Researcher: The target is a PadR family transcriptional regulator from Geoglobus acetivorans: MSDALKGMLKLLILRELESGEATGYELIERIGRIVSKKPSPGSVYPLLNELHDRGFLEVSVRGNRKIYSLSTKGKRALEELKERERMLILDKIRFLMEAGILSGESVDEAVTFVMERREKRWELFRIKNWFRLQEAILKAYRKNPEKTERAVEDAIRMFEAVGDSEGGKHEEV

The starting design is a 72-residue minibinder: EKISDVEELFSDKFIKFLGPFRLLDLFEIIFYVADLDDDPEKIRKARKVIKKAMSDPEFKEFSSDFENFFGR

Here is the predicted structure of the unmutated complex.
């Protein structure tokens, strides 16, 4: 397993557990919805054991099932990683200021915007076929930009309507 | 006295791999700023920066790796 793949699996495990505890099976299934190829138990369980042995995960046993959760050290590691990402974003912001695109007045707004978008991006990765959708849009745009813009507007309206017809019932009794 | 928790978890190689991933943040900042001001000169500068970034071999490699890992 490549170093990049191993690192990405570790990161995905930690971020999934940030939302709450899970079994190894649940982690494999959740990660499998995010990545193009579902990871094998043979690749995930050694990482879980390594993370637990190094103190980043806690394990409890319920019946025959191991339940994994983030330790205090694991939570701190994720927060440290987020801070490092924020510092890299600040470096890019300085580049934009140098280019005359961003003023100093907008820096805090820009940082907040990016940090919020990163968290939402992790949520979007849970949508099955998310990257396949992006590729399809790009291919269509190269062929016919106007039709593609209309299709995207139609798709936006479809997603917005999901909540509007919630339950499909009027409570006008 | 010990290496940080992040350095214990992740190799230098992986951290460098994340560098191109952070390039997406740069594009989001550029789009955010352009939307806020709707200033033709800022939009022109933003397009210039994007074109330069899109021609970067590191970004092209990242885009391919990103699609292979998360995609289809």
């Amino acid at each position: 397993m490549s170093d990049a793949l191993k690192g990405m699996l570790k990161l995905l495990i930690l971020r999934e557990l940030e939302s709450g505890e899970a079994t190894g099976y649940e982690l494999i299934e959740r990660i499998g919805r995010i990545v193009s190829k579902k990871p094998s138990p043979g690749s995930v369980y050694p990482l879980l054991n390594e993370l637990h042995d190094r103190g980043f995960l806690e394990v409890s046993v319920r019946g025959n099932r191991k339940i994994y959760s983030l330790s205090t050290k694991g939570k701190r590691a994720l927060e440290e990683l987020k801070e490092r990402e924020r510092m890299l974003i600040l470096d890019k912001i300085r580049f934009l200021m140098e280019a005359g695109i961003l003023s100093g007045e907008s820096v805090d707004e820009a940082v907040t915007f990016v940090m919020e978008r990163r968290e939402k991006r992790w949520e979007l990765f849970r949508i099955k076929n998310w990257f396949r959708l992006q590729e399809a849009i790009l291919k269509a745009y190269r062929k016919n930009p106007e039709k593609t813009e209309r299709a995207v507007e139609d798709a936006i309206r479809m997603f917005e309507a999901v909540g509007d017809s919630e339950g499909g019932k009027h409570e006008e009794v | 006295e010990k290496i940080s928790d992040v350095e214990e978890l992740f190799s230098d190689k992986f951290i460098k791999f994340l560098g191109p991933f952070r390039l997406l943040d740069l594009f989001e900042i550029i789009f955010y700023v352009a939307d806020l001001d709707d200033d033709p000169e800022k939009i022109r500068k933003a397009r210039k920066v994007i074109k330069k970034a899109m021609s970067d071999p590191e970004f092209k490699e990242f885009s391919s790796d990103f699609e292979n890992f998360f995609g289809r």

How does it sit?

Modeller: All structures and changes in binding here come from computer predictions, not measurements. The binder's first helix lies against target Phe56, Glu80 and Arg84. Its second runs from target Ala4 and Met8 to the hydrophobic patch around Leu96, pairing acidic side chains with target arginines along the way. The third reaches target Ile101, and the fourth covers target Leu5, Met8 and Phe131.

Researcher: What do the binder mutations Phe14Asn, Glu28Arg and Lys42Tyr do?

Modeller: Phe14 rests on target Ala4, Gly7, Met8 and Leu11, Glu28 pairs with target Arg117 and Arg121, and Lys42 grazes target Ile101. The trial ranks worse, with no reliable pose. Losing a hydrophobic ring and placing a positive charge beside arginines are both plausible causes.

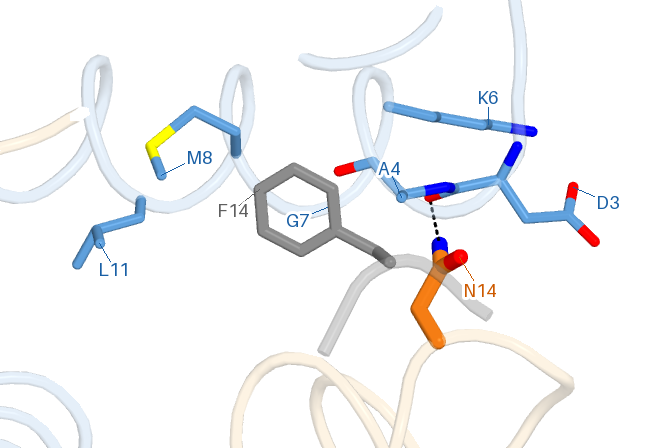
Phe14Asn near target Ala4, Met8 and Leu11, with the old side chain gray, the new orange and target residues blue. Dashes in these pictures mark polar contacts in a single prediction; some don't hold up in repeat predictions, and the text doesn't count them.

Researcher: And Lys13Tyr, Phe14Gly and Tyr32Asn?

Modeller: Beside Phe14, binder Lys13 brushes target Asp3, while Tyr32 covers target Glu109, Ala110 and Phe113. This is inferior by the score, and its placement is uncertain. Removing two aromatic contacts may be why. The starting design remains the current lead.

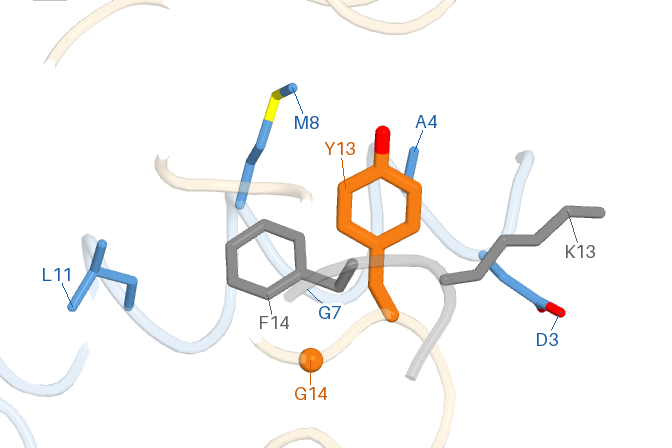
Phe14Gly and Lys13Tyr near target Asp3, Met8 and Leu11.

Researcher: What about Ile29Phe, Val49Tyr and Asn68Glu?

Modeller: Ile29 touches target Leu96 and Val114, Val49 skims target Phe95 and Ile101, and Asn68 just reaches target Ser36. The trial ranks better and becomes the current lead. Phe29 spans target Leu102, Ala110, Phe113 and Val114, Tyr49 covers target Phe95, Leu96 and Ile101, and Glu68 meets target Leu5. Larger rings probably fill this hydrophobic surface more fully, though no mutation is isolated.

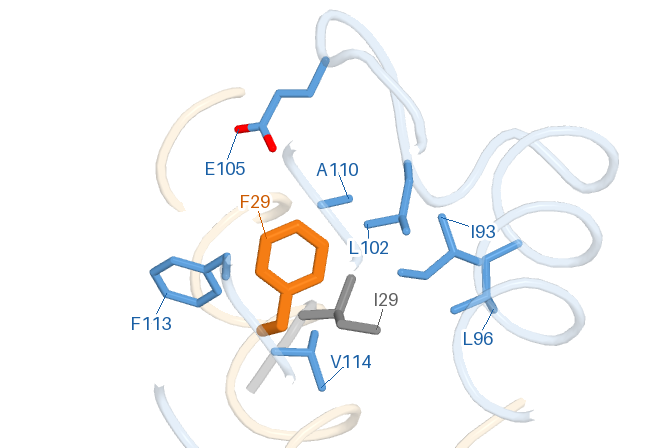
Ile29Phe among target Leu96, Leu102, Phe113 and Val114.

Researcher: Glu7Asp with Gly19Val?

Modeller: Glu7 forms a salt bridge with target Arg84, and Gly19 hardly meets target Leu88. The ranking is about level, so neither is kept. Asp7 retains the bridge with less packing, while Val19 leans on target Leu88, perhaps an even trade.

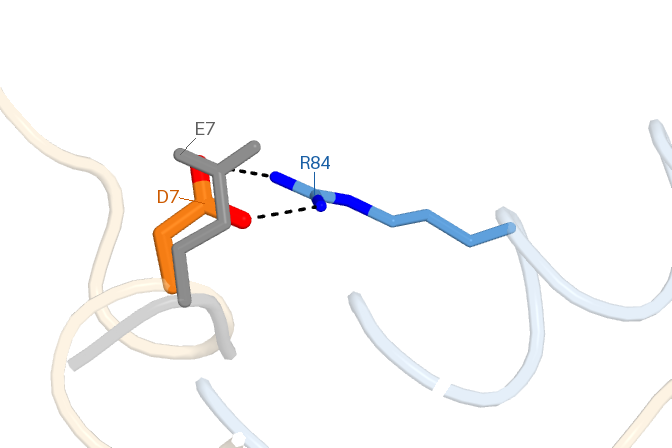
Glu7Asp beside target Arg84.

Researcher: Glu7Phe with Phe69Tyr?

Modeller: Glu7 has that bridge, and Phe69 nestles among target Leu5, Met8, Leu9, Leu12 and Val35. The pair ranks worse and gives no dependable pose. Phenylalanine cannot form the bridge, and tyrosine's hydroxyl may suit the oily pocket poorly.

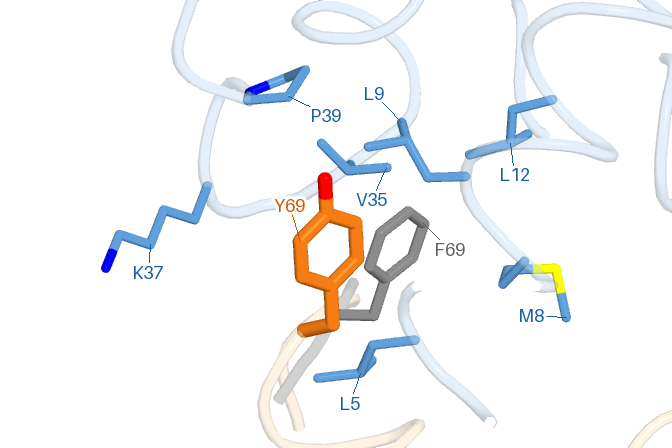
Phe69Tyr among target Leu5, Met8, Leu12 and Val35.

Researcher: How do Asp5Tyr and Glu68Leu fare?

Modeller: Asp5 touches target Lys73 and Ala77, near the like-charged Glu80, and Glu68 touches target Leu5. Predicted stability is about unchanged, and the current lead stays. Tyr5 adds packing against target Arg76, while Leu68 makes only glancing contact, so small effects may cancel.

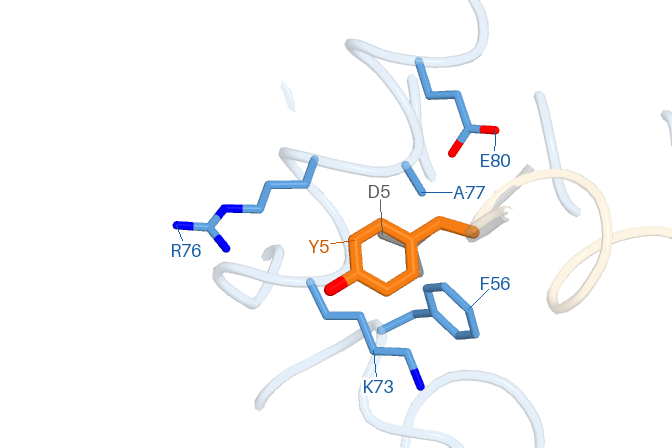
Asp5Tyr near target Lys73, Arg76, Ala77 and Glu80.

Researcher: Gly19Ser and Phe21Trp?

Modeller: Gly19 grazes target Leu88, and Phe21 lies against target Trp122 and Phe125. The pair is predicted to stabilize the complex greatly, and both are carried forward. Trp21 reaches target Met8, Leu11, Arg118 and Trp122, whereas Ser19 only brushes target Leu88 and Lys92. The larger ring may help by bridging two target helices, but its share cannot be separated from the serine's.

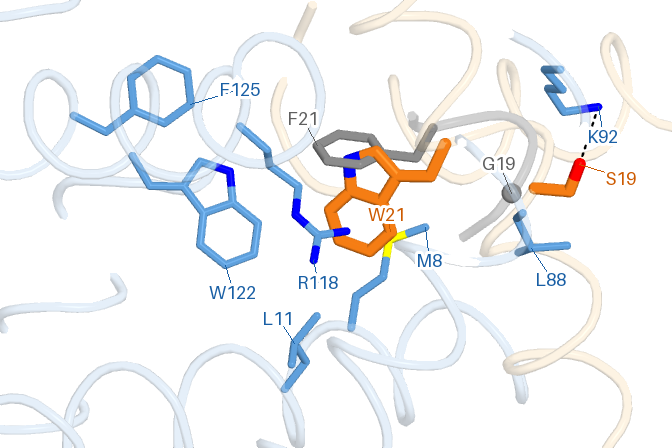
Phe21Trp and Gly19Ser with target Met8, Leu88, Arg118 and Trp122.

Researcher: What happens with Ile3Phe, Ser4Pro and Arg22Ile?

Modeller: Ile3 has no steady partner, and Ser4 hydrogen-bonds to target Arg84. Arg22 pairs with target Glu85 and Glu119 but sits near target Arg118. The result is superior by the score and becomes the current lead. Phe3 lies along target Glu80, Glu83, Arg84 and Met87, Pro4 loses the hydrogen bond, and Ile22 fits against target Glu85, Leu88, Ile89 and Arg118. Added packing and less repulsion may outweigh the lost polar bonds.

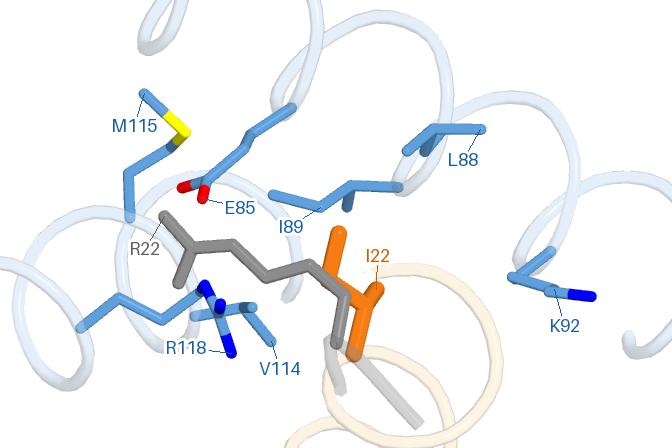
Arg22Ile among target Glu85, Leu88, Ile89 and Arg118.

Researcher: And Ile22Trp, Val33Leu and Lys42Gln?

Modeller: Ile22 sits as just described, Val33 touches target Phe113, and Lys42 skims target Gly100 and Ile101. This ranks far worse. Trp22 contacts target Leu88, Ile89 and Lys92, leaving Glu85 and Arg118. Leu33 loses target Phe113, and Gln42 bonds to the backbone of target Ile101. The bulkier residues at 22 and 33 may fit poorly.

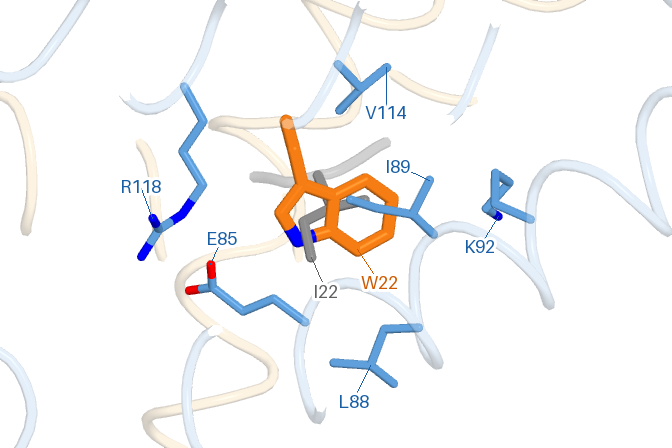
Ile22Trp near target Leu88, Ile89 and Lys92.

Researcher: Asp5Leu with Arg72Tyr?

Modeller: In the current lead, Asp5 forms a salt bridge with target Arg76, and Arg72 grazes target Phe131. The mutations are predicted to destabilize the complex. Leu5 keeps similar neighbours without the bridge, and Tyr72 finds no lasting contact. The lost charge pair may contribute.

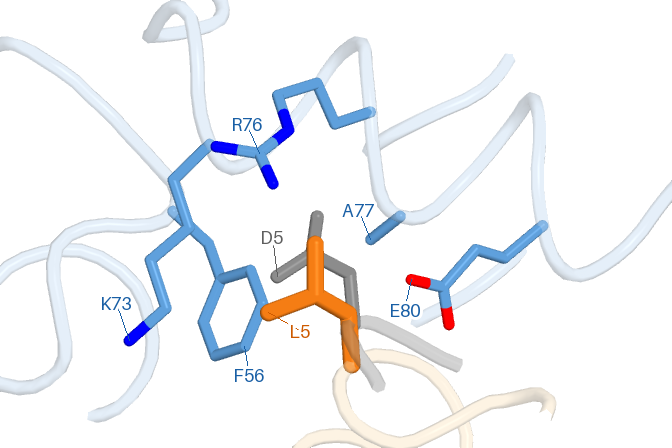
Asp5Leu near target Lys73, Arg76 and Glu80.

Researcher: What if Arg72Tyr comes with Leu23Asp?

Modeller: Leu23 rests against target Lys92, and Arg72 again starts by target Phe131. This ranks about the same and is not kept. Asp23 forms a salt bridge with that lysine, perhaps replacing the packing evenly, while Tyr72 touches the target only lightly.

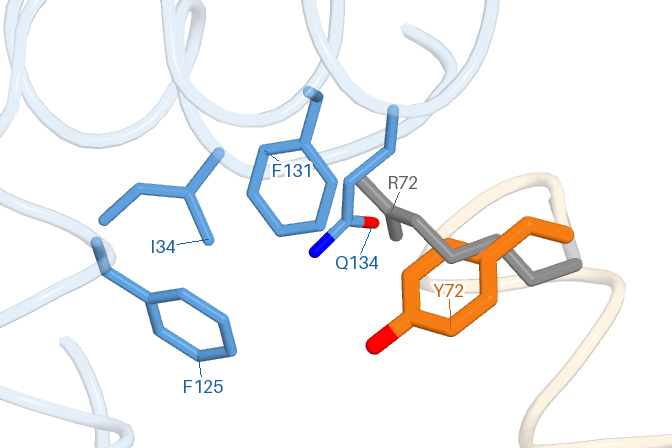
Arg72Tyr near target Phe125, Phe131 and Gln134.

Researcher: Phe3Gln, Phe17Ile and Ile30Val?

Modeller: Phe3 covers the target helix from Glu80 to Met87, Phe17 touches target Ala4 and Met8, and Ile30 touches target Leu96 and Ile101. By the score, the trial is inferior. Gln3 has no steady contact and Val30 loses target Leu96, while Ile17 keeps its partners. Reduced hydrophobic coverage is the likely cost.

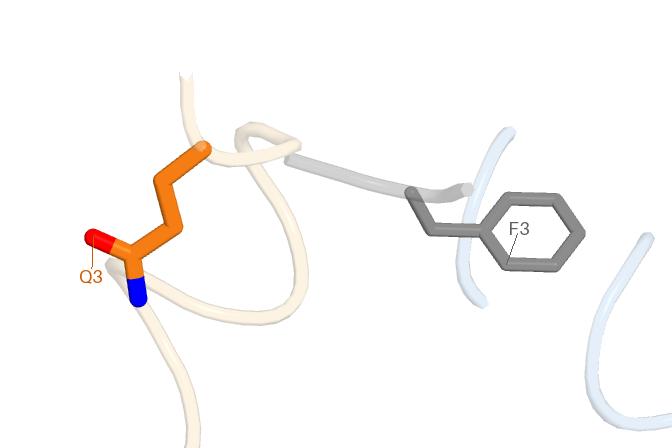
Phe3Gln, with the old binder laid onto the new pose and no target residue close enough to draw.

Researcher: Leu9Val and Arg72Phe?

Modeller: Leu9 touches target Phe56 and makes a backbone hydrogen bond to target Lys10, while Arg72 skims target Phe131. The pair ranks worse. Yet Val9 keeps both contacts and adds target Leu51, and Phe72 lies against target Phe131 and Glu135. The contacts do not explain this result.

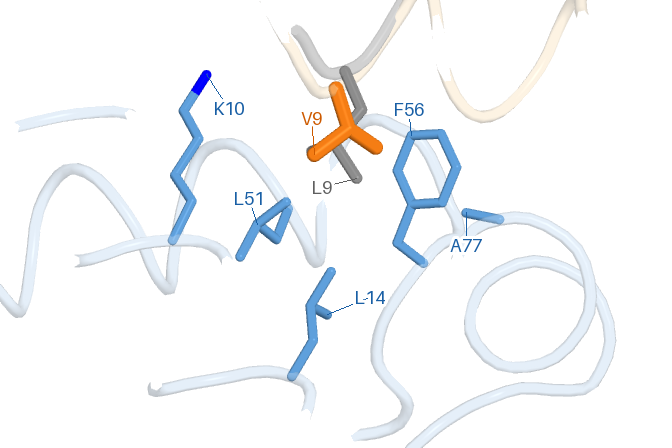
Leu9Val among target Lys10, Leu14, Leu51 and Phe56.

Researcher: How about Phe14His and Phe27Trp?

Modeller: Phe14 covers target Gly7, Met8 and Leu11, and Phe27 has no regular partner. A large destabilization of the complex is predicted. His14 trades that patch for a hydrogen bond to the backbone of target Asp3, and Trp27 stays unengaged. Uncovering the hydrophobic patch seems the likelier cause.

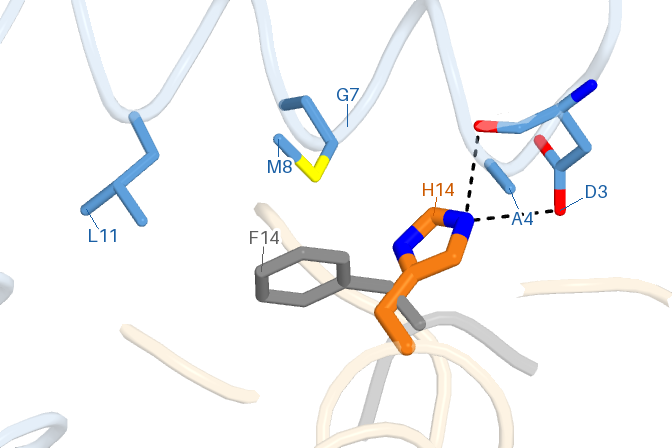
Phe14His near target Asp3, Gly7, Met8 and Leu11.

Researcher: Phe17Ile with Trp21Gln?

Modeller: Phe17 meets target Ala4 and Met8, and Trp21 lies among target Met8, Arg118, Arg121 and Trp122. This ranks far worse. Ile17 loses steady contact, and Gln21 offers only a hydrogen bond to target Arg118. Phe17Ile also appears in a milder loss, which suggests that the missing tryptophan matters more.

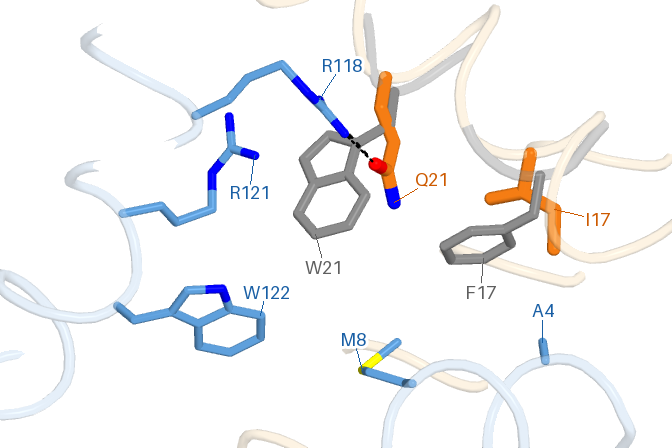
Trp21Gln and Phe17Ile with target Ala4, Met8, Arg118 and Trp122.

Researcher: Leu9Ile with Phe69Val?

Modeller: Leu9 leans on target Phe56, and Phe69 on target Leu5, Met8, Leu12 and Val35. The trial ranks better, making it the current lead. Ile9 fits against target Lys10, Leu14, Leu51 and Phe56. Val69 touches target Ala4, Leu5 and Met8 and keeps the backbone bonds to target Ser36. Isoleucine may fill its pocket more snugly, though either mutation could drive the gain.

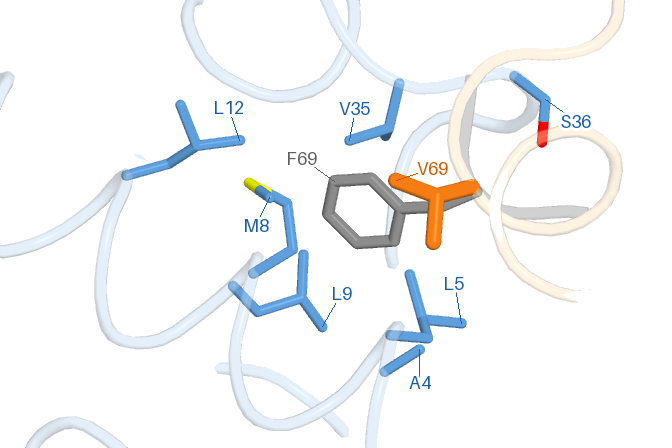
Phe69Val near target Ala4, Leu5, Met8 and Ser36.

Researcher: Ile9Met, Ser11Asn and Asp25Glu?

Modeller: Ile9 fills that pocket, Ser11 grazes target Asp3, and Asp25 pairs with target Arg118 and Arg121. These are predicted to destabilize the complex. Met9 loses packing against target Lys10, although Asn11 hydrogen-bonds to target Asp3 and Glu25 keeps both bridges. Flexible methionine may fit less well, but the contacts leave the cause open.

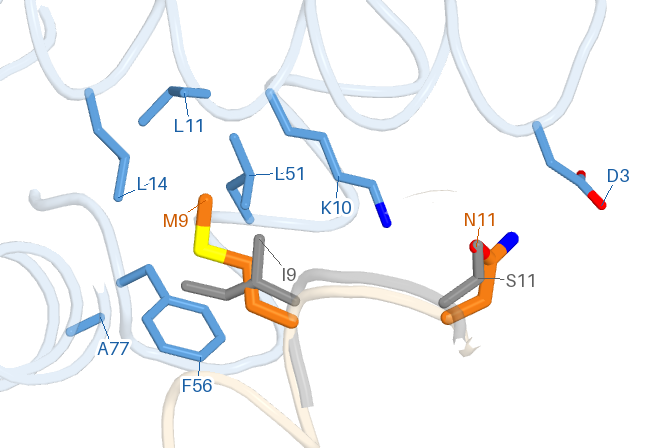
Ile9Met and Ser11Asn with target Asp3, Lys10, Leu14 and Phe56.

Researcher: Which design is best overall?

Modeller: The one carrying Ile3Phe, Ser4Pro, Leu9Ile, Gly19Ser, Phe21Trp, Arg22Ile, Ile29Phe, Val49Tyr, Asn68Glu and Phe69Val. It ranks far better than the start, with a confidently predicted interface. Its sequence is: EKFPDVEEIFSDKFIKFLSPWILLDLFEFIFYVADLDDDPEKIRKARKYIKKAMSDPEFKEFSSDFEEVFGR

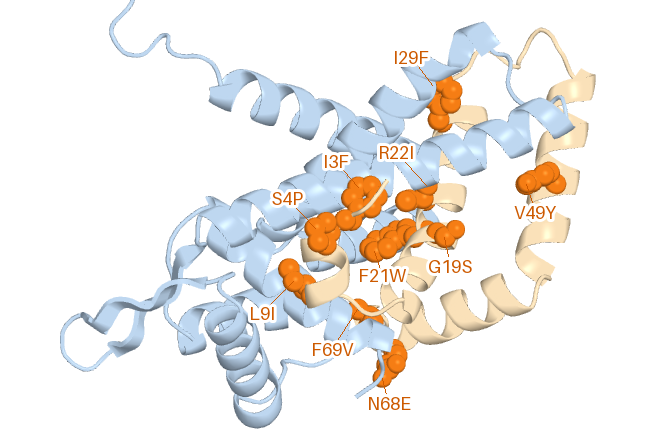
The final complex, target pale blue and binder pale orange, with side chains that differ from the start as orange spheres.

Researcher: What does this target want from a binder?

Modeller: The predictions favor broad hydrophobic coverage, though each preference is inferred from mutations made in groups. The clearest are binder Phe14 and Trp21, both around target Met8. Aromatic rings also appear to suit binder position 3, along target Arg84 and Met87, and positions 29 and 49, over target Phe113 and Leu96. Branched aliphatic residues are favored elsewhere: isoleucine at binder 9 and 22, with valine sufficient at 69. The best design also keeps binder Asp25 and Glu28 facing target Arg117, Arg118 and Arg121.

The predictions disfavor designs with small or polar replacements at binder 3, 14 or 21, tryptophan at 22, tyrosine at 69, or a positive charge facing that arginine cluster.